# Side-chain replacements in a minibinder against Blastocystis UFD1

The target was ubiquitin fusion degradation protein UFD1 from Blastocystis.

Target sequence: MQKRDSEDEYGDKIILPEMAMAYINGTTAQYPLMFRISNGSQSSYCGVKEFSAPERNCYVPRWIMAKLRISPGDYLIVENLNLRKATFVKLKFRDGTFGELSNPRAILEIKLKNFSVLSKGDSITIEHLGKEYIIDIIDTQPDDVVVIVETDVEVDIEYAEVEKISPAIQEESDVTEPSPQIARFAE

Starting binder sequence: NPGFYDLFSEKTKELLKKFMLIIIYRDDDEAILLLFAGNEDPEDRVSDEEIEELVKSLEEDGFDVELLEKKETKEFIMYAFRVKRRKKQ

In silico complex, binder last:
Amino acid sequence: MQKRDSEDEYGDKIILPEMAMAYINGTTAQYPLMFRISNGSQSSYCGVKEFSAPERNCYVPRWIMAKLRISPGDYLIVENLNLRKATFVKLKFRDGTFGELSNPRAILEIKLKNFSVLSKGDSITIEHLGKEYIIDIIDTQPDDVVVIVETDVEVDIEYAEVEKISPAIQEESDVTEPSPQIARFAE
Amino acid sequence: NPGFYDLFSEKTKELLKKFMLIIIYRDDDEAILLLFAGNEDPEDRVSDEEIEELVKSLEEDGFDVELLEKKETKEFIMYAFRVKRRKKQ
């Protein structure tokens, strides 16, 4: 069974062939290395985990393969690019219940370490305790595609309004005491 | 800004579809293209004629093209090209 790490699948880091590293050495490539993956018509941006793929192969998180509608054996363009570091991002959780977790900002910071690049108008998915949360990238500065690795970034977090299904199944969220709220993050 | 791939003509992009393509930035005018193709199935193999056509198409797109390395095994073939944009007139 092939090894599958949840961090690899809930992140944007690819694995490239060793020969790609050989040709990157001695260049003026900006580190950390960033890439654009494309099928010729649609693109996604990513970082790299390691240069250990068999030659002719590139290991790509499944959500990126789905986004680009590519399968093993399909044509793939991988381009090293210089991208600017983010100074500001605005994120929106589609499921506002993320904001009701005990420490949503700390959880988000941990999960975002698996991502190298954020693209305005795009979405990413993180996983916490078996539940997936989709995050829309509402805004990024200074560019529409920005690097978040090893950078101090201002993050504005918005949560979609939480819909209550029924009082009988509602967990106690903030009735008796406050839980982490968007106001703590929006500060 | 658009990457180096966006500078290629549609003809060149079509010819590149037989490969897994890795583009390594060197500077504003120069990149290295790593082209990987299968070699186990004769139908997947890239002919010398196809490579010559690709090089011509890149030259027509305004690039000087230099072959740096060709590596061939039973499983794959790899070409490493340096491409450099010619100066605009």

All structures and binding outcomes below were predicted by computer, and none was measured.

## 1. Gly3Leu

Gly3, in the binder's N-terminal loop, only grazed the target's Arg36, Glu79 and Leu81. The predicted consequence of Gly3Leu for complex formation was a gain over the starting design.

Leucine packed against all three residues, probably covering surface that glycine, with no side chain, could not reach. Binder Tyr25 also gained a hydrogen bond to target Glu79, while binder Phe4 and Tyr5 lost theirs. This variant became the current lead.

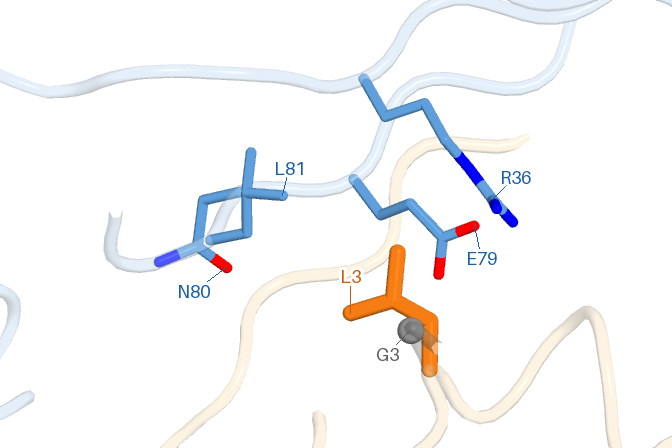
Gly3Leu, with the old residue in gray, the new one in orange and target Arg36, Glu79, Asn80 and Leu81 in blue. Only one of the repeated predictions is pictured each time, with dashes for its possible hydrogen bonds; the text goes by what most predictions agree on, which may be fewer bonds.

## 2. Asp6Leu

In the same binder loop, Asp6 formed a salt bridge with target Arg36. Asp6Leu weakened predicted binding relative to the current lead.

Leucine found no lasting partner, and losing the charge pair was the likely cost. New contacts from binder Asn1 apparently did not compensate, and Asp6 was kept.

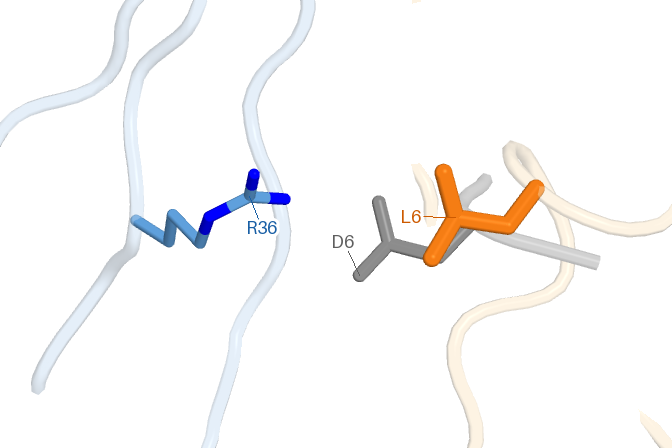
Asp6Leu beside target Arg36.

## 3. Leu3Trp, Ile24Glu and Ala80Asp

Binder Leu3 rested on target Arg36, Glu79 and Leu81. The binder's Ile24, in strand 1, touched target Ala20, Tyr23 and Ile24, and its Ala80, in strand 4, touched target Tyr23. This variant's predicted affinity sank far below that of the current lead.

The binder could no longer be placed reliably, leaving no contacts to interpret. Carboxylates facing a largely nonpolar patch were a plausible cause, though the bulky tryptophan may have contributed. All three replacements were dropped.

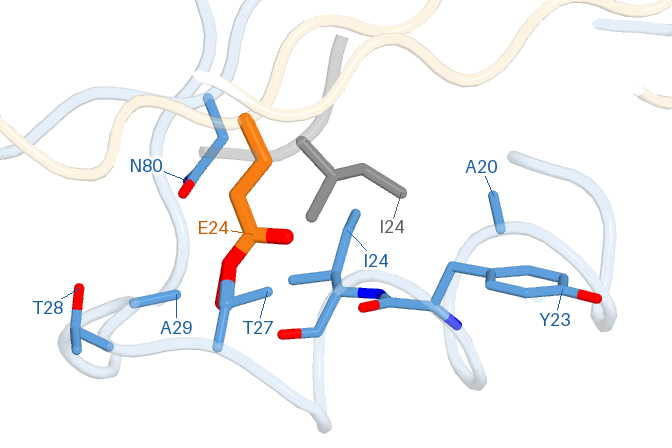
The binder's Ile24Glu with target residues including Ala20, Tyr23 and Ile24.

## 4. Lys17Arg

Lys17, in the binder's first helix, lay against target Tyr75. In silico, Lys17Arg made no real difference to affinity.

Arginine kept the contact, presumably because either long side chain can lie along an aromatic ring. The current lead retained lysine.

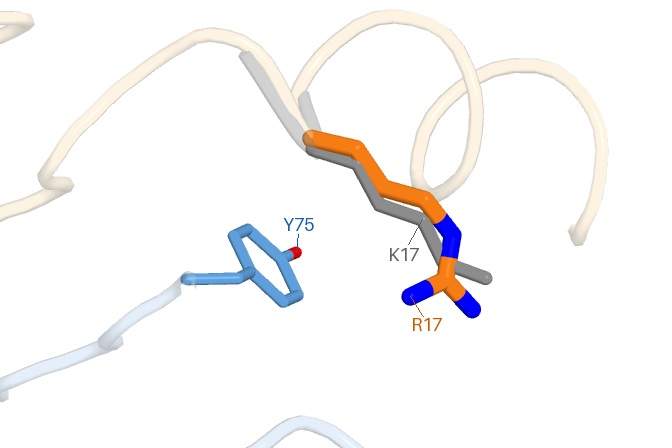
Lys17Arg next to target Tyr75.

## 5. Lys18Arg, Met20Leu and Ile24Phe

Binder Lys18, in the first helix, had no stable target contact. In strand 1, Met20 touched target Pro17, Arg56 and Asn57, while binder Ile24 touched target Ala20, Tyr23 and Ile24. Together, the replacements brought a computed gain in complex formation.

Arg18 remained without a partner. Leu20 kept methionine's contacts and added target Cys58 and Leu76, and Phe24 settled against target Ile24, Thr27, Phe35 and Asn80. Binder Tyr25 traded its contacts with target Asn80 for a backbone hydrogen bond to Thr28, and the backbones of binder Phe4 and Tyr5 again bonded to target Glu79.

Better nonpolar packing at position 20, 24 or both seemed the likeliest explanation, but no replacement was tested alone. All three entered the current lead.

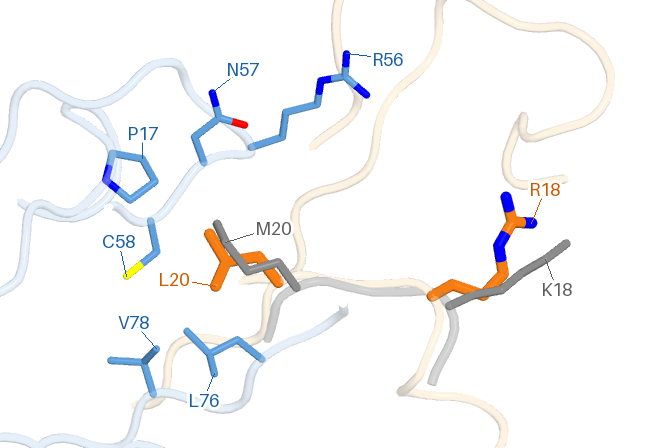
Met20Leu and Lys18Arg with target Pro17, Arg56, Asn57, Cys58, Leu76 and Val78.

## 6. Arg26Trp

Arg26, in binder strand 1, only brushed target Gly26, Thr27 and Thr28. Arg26Trp left modelled binding essentially unchanged.

Tryptophan leaned on target Gly26, a contact perhaps too peripheral to matter, and was not adopted.

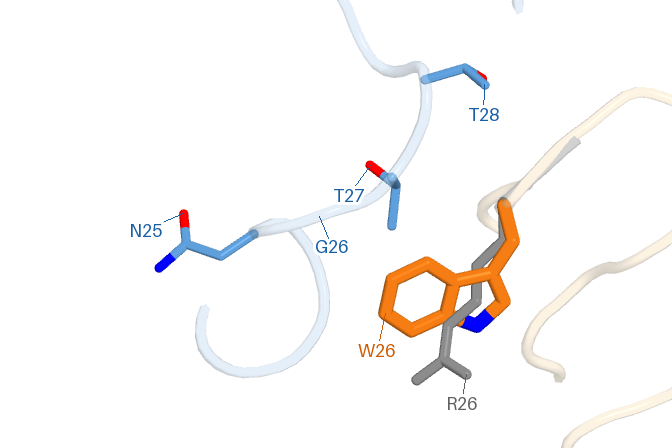
The binder's Arg26Trp near target Asn25, Gly26, Thr27 and Thr28.

## 7. Tyr5Trp, Phe36Tyr and Lys71Gln

The binder's loop residue Tyr5 touched target Gly40 and Ile77, with its backbone bonded to Glu79. Its Phe36, in strand 2, covered target Pro17, Met19, Glu55 and Arg56, and its Lys71, in strand 3, met target Met19. The variant's expected affinity stayed about level with the current lead.

Trp5 and Gln71 preserved the old contacts. Tyr36 gained a hydrogen bond to target Glu55 but lost touch with Met19. An exposed hydrogen bond often just replaces one to water, which may explain the lack of benefit. Nothing was carried forward.

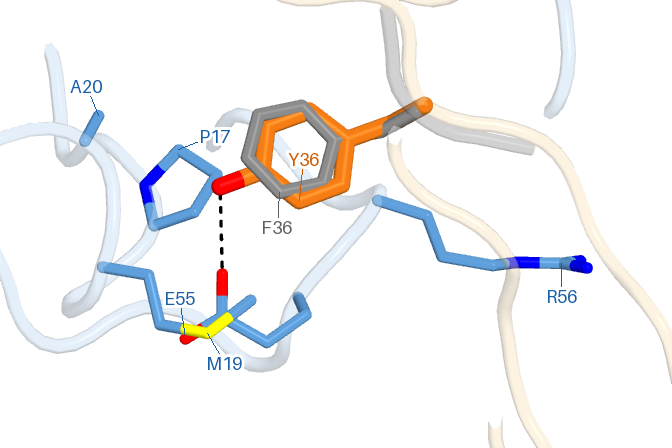
Phe36Tyr among target Pro17, Met19, Ala20, Glu55 and Arg56.

## 8. Leu20Trp, Leu21Glu and Arg26Met

All three sites lay in binder strand 1. Leu20 sat among target Pro17, Arg56, Asn57, Cys58 and Leu76. Leu21 paired its backbone with target Leu76 and Val78 and touched Ile77, while Arg26 skimmed the target loop around Thr27. In silico, the combination lowered affinity sharply, and it was discarded.

Trp20 added target Leu16 and Val78, Glu21 kept leucine's contacts, and Met26 engaged target Thr27 and Thr28, although binder Ile22 lost target Pro17. These contacts alone did not explain the drop. Tryptophan may have crowded its site, or glutamate may have been costly to strip of water beside target Ile77.

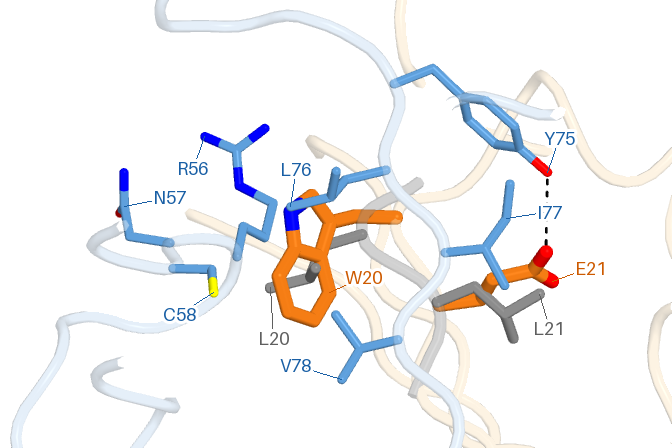
Leu20Trp and Leu21Glu with target Arg56 to Cys58 and Tyr75 to Val78.

## 9. Leu20Ile, Phe36Lys and Phe76Asn

Binder Leu20 contacted target Pro17, Arg56, Asn57, Cys58 and Leu76. The binder's Phe36 and its strand 4 residue Phe76 both touched target Met19 and Glu55, with Phe36 also reaching Pro17 and Arg56. For complex formation, the modelled result was a loss.

Ile20 held only target Asn57 and Cys58, Lys36 held only Pro17, and Asn76 hardly reached the target. Thinner packing across this patch was probably responsible, though the blame could not be divided. The current lead stood.

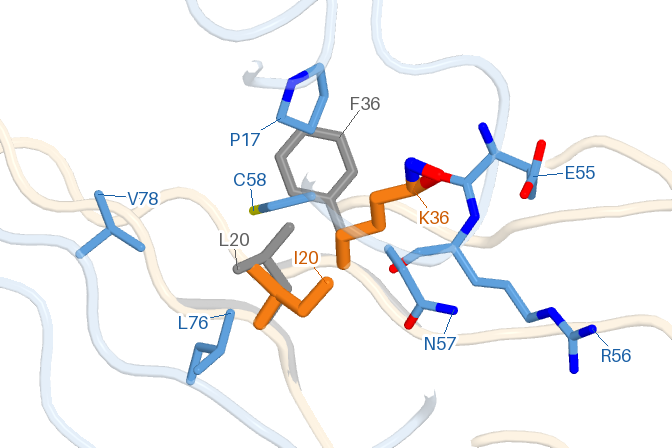
Leu20Ile and Phe36Lys with target residues including Pro17 and Glu55 to Cys58.

## 10. Phe24Arg

The ring of binder Phe24 lay against target Ile24, Thr27, Phe35 and Asn80. Phe24Arg greatly weakened predicted binding.

Arginine still touched target Ile24 and made hydrogen bonds to target Thr28 and the backbone of Tyr23 and Ile24. However, the ring's other packing disappeared, as did backbone hydrogen bonds from binder Phe4, Tyr5 and Tyr25. The new polar bonds apparently could not offset placing a charge in a site suited to a hydrophobic group. Phe24 stayed.

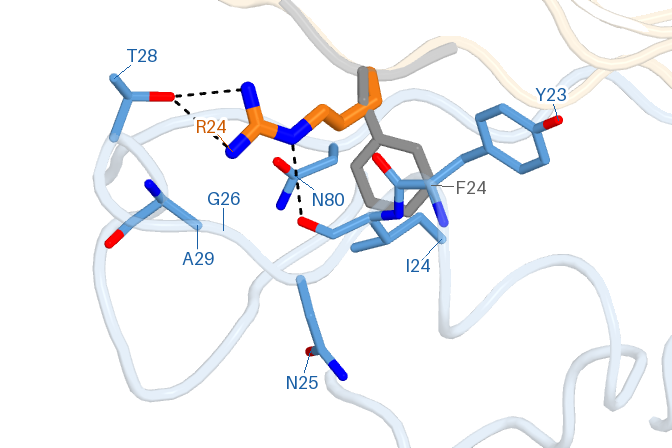
Phe24Arg with target residues including Tyr23, Ile24, Thr28 and Asn80.

## 11. Leu21Asp

Binder Leu21 joined its backbone to target Leu76 and Val78 and rested on Ile77. With aspartate there, computed affinity fell below that of the current lead.

The same contacts persisted, so they offered no explanation. Aspartate is a poor strand former and would put a charge beside a nonpolar residue, a problem glutamate may have shared in variant 8. Leucine was retained.

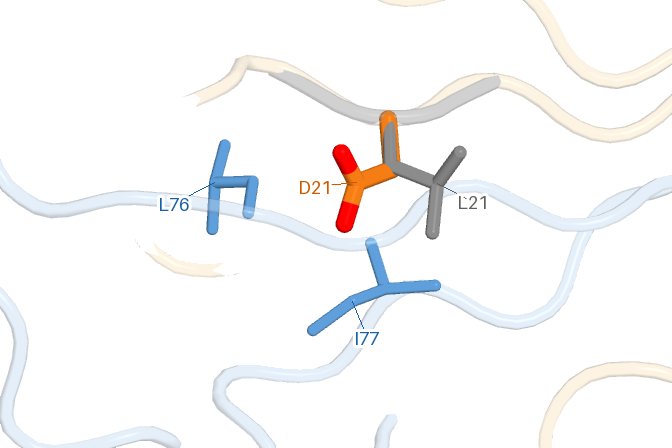
Leu21Asp opposite target Leu76 and Ile77.

## 12. Ile23Val, Phe36Leu and Lys71His

Ile23, in binder strand 1, paired with the backbone of target Val78 and Asn80 and touched Glu79. Binder Phe36 covered target Pro17, Met19, Glu55 and Arg56, and binder Lys71 also met Met19. In silico, these replacements did not appreciably alter affinity.

Val23 and His71 maintained their predecessors' contacts. Leu36 kept only target Glu55, and binder Leu20 lost target Arg56. This suggested that position 36 did not need an aromatic ring. The variant was set aside.

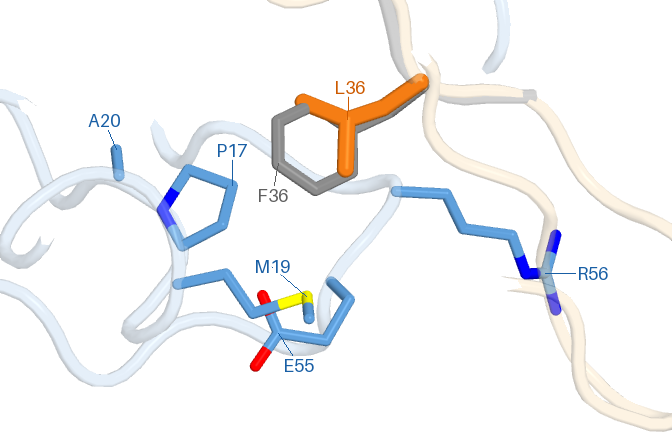
Phe36Leu with target Pro17, Met19, Ala20, Glu55 and Arg56.

## 13. Lys17Ser

The binder's helical Lys17 leaned on target Tyr75. Shortening it to serine made next to no difference to predicted complex formation.

Serine scarcely reached the ring, implying that this contact contributed little. Lysine remained in the current lead.

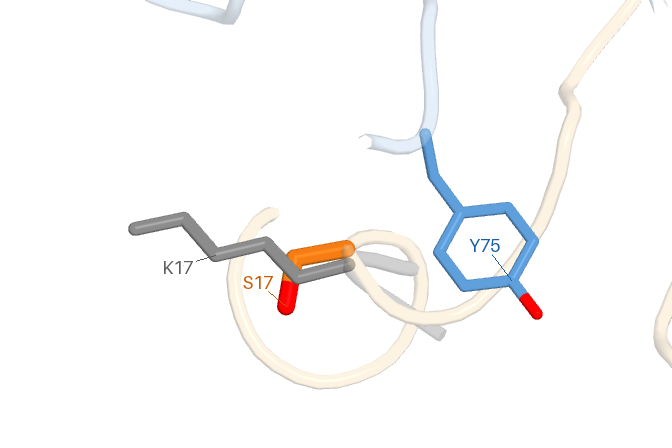
Lys17Ser and target Tyr75.

## 14. Glu75Tyr

Glu75, in a binder loop, had only marginal contact with target Arg56. Glu75Tyr left computed binding about where it was.

Tyrosine made equally little contact, so the position was probably too far out to matter. It was not kept.

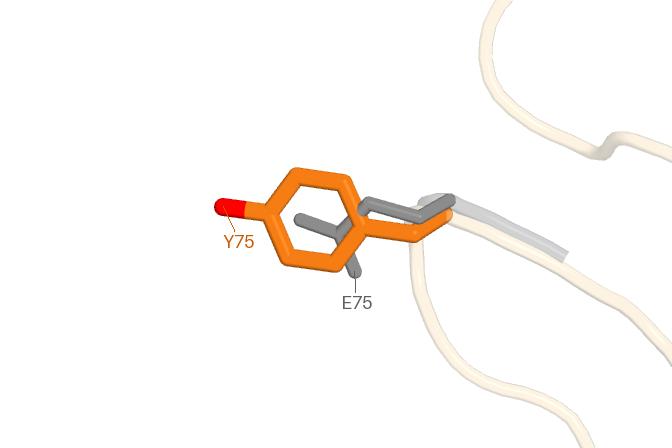
The binder's Glu75Tyr, with no target residue near enough to draw.

## 15. Tyr5Trp

Binder Tyr5, now replaced on its own, touched target Gly40 and Ile77 and bonded through its backbone to Glu79. The variant's predicted affinity stayed roughly level with the current lead.

Tryptophan reproduced those contacts, as in variant 7, and its larger ring seemed to add nothing. Tyrosine stayed.

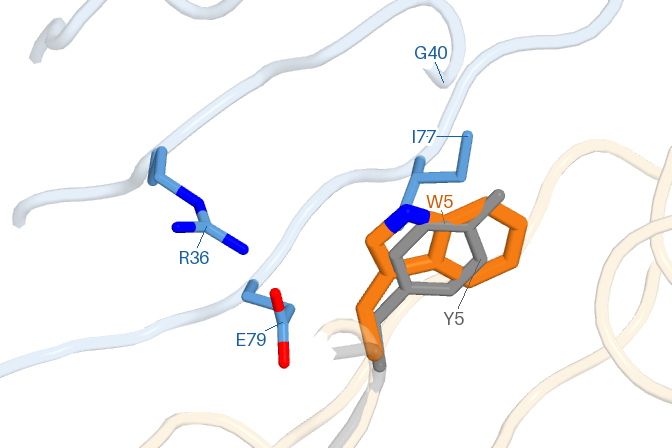
Tyr5Trp with target Arg36, Gly40, Ile77 and Glu79.

## The best design and what the target wants

Variant 5 was the best overall, carrying Gly3Leu, Lys18Arg, Met20Leu and Ile24Phe. It was predicted to bind far better than the starting design, with a confidently modelled interface.

Final binder sequence: NPLFYDLFSEKTKELLKRFLLIIFYRDDDEAILLLFAGNEDPEDRVSDEEIEELVKSLEEDGFDVELLEKKETKEFIMYAFRVKRRKKQ

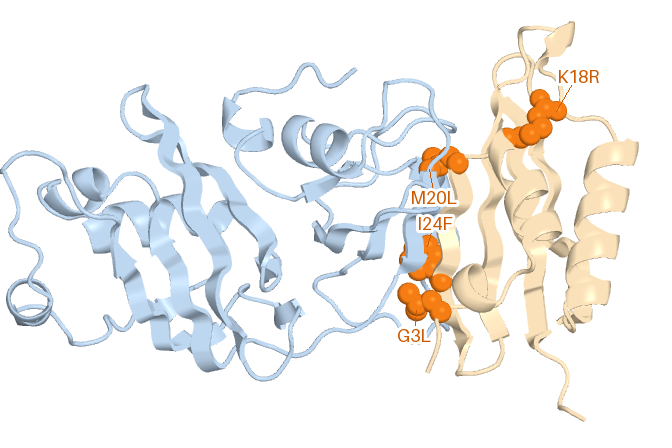
The final complex, with the target in pale blue, the binder in pale orange and side chains that differ from the start as orange spheres.

The predictions favored a binder whose first strand pairs, through positions 21 and 23, with the backbone of target Leu76, Val78 and Asn80. They favored nonpolar side chains along that strand: leucine at 20 near target Pro17 and Cys58, leucine at 21 over target Ile77, isoleucine or valine at 23, and phenylalanine at 24 toward target Ile24 and Phe35.

In the binder's N-terminal loop, they preferred leucine to glycine at 3 and aspartate to leucine at 6, opposite target Arg36, while tyrosine or tryptophan served at 5. Hydrophobic or aromatic residues at binder positions 36 and 76 looked worth keeping, although that evidence came only from combined replacements. The replacements tried at 17, 26 and 75 on their own mattered little.

The clearest things to avoid were arginine at 24, aspartate at 21 and loss of the salt bridge at 6. Glutamate at 21 or 24 and tryptophan at 20 were also suspect, but were never tested alone.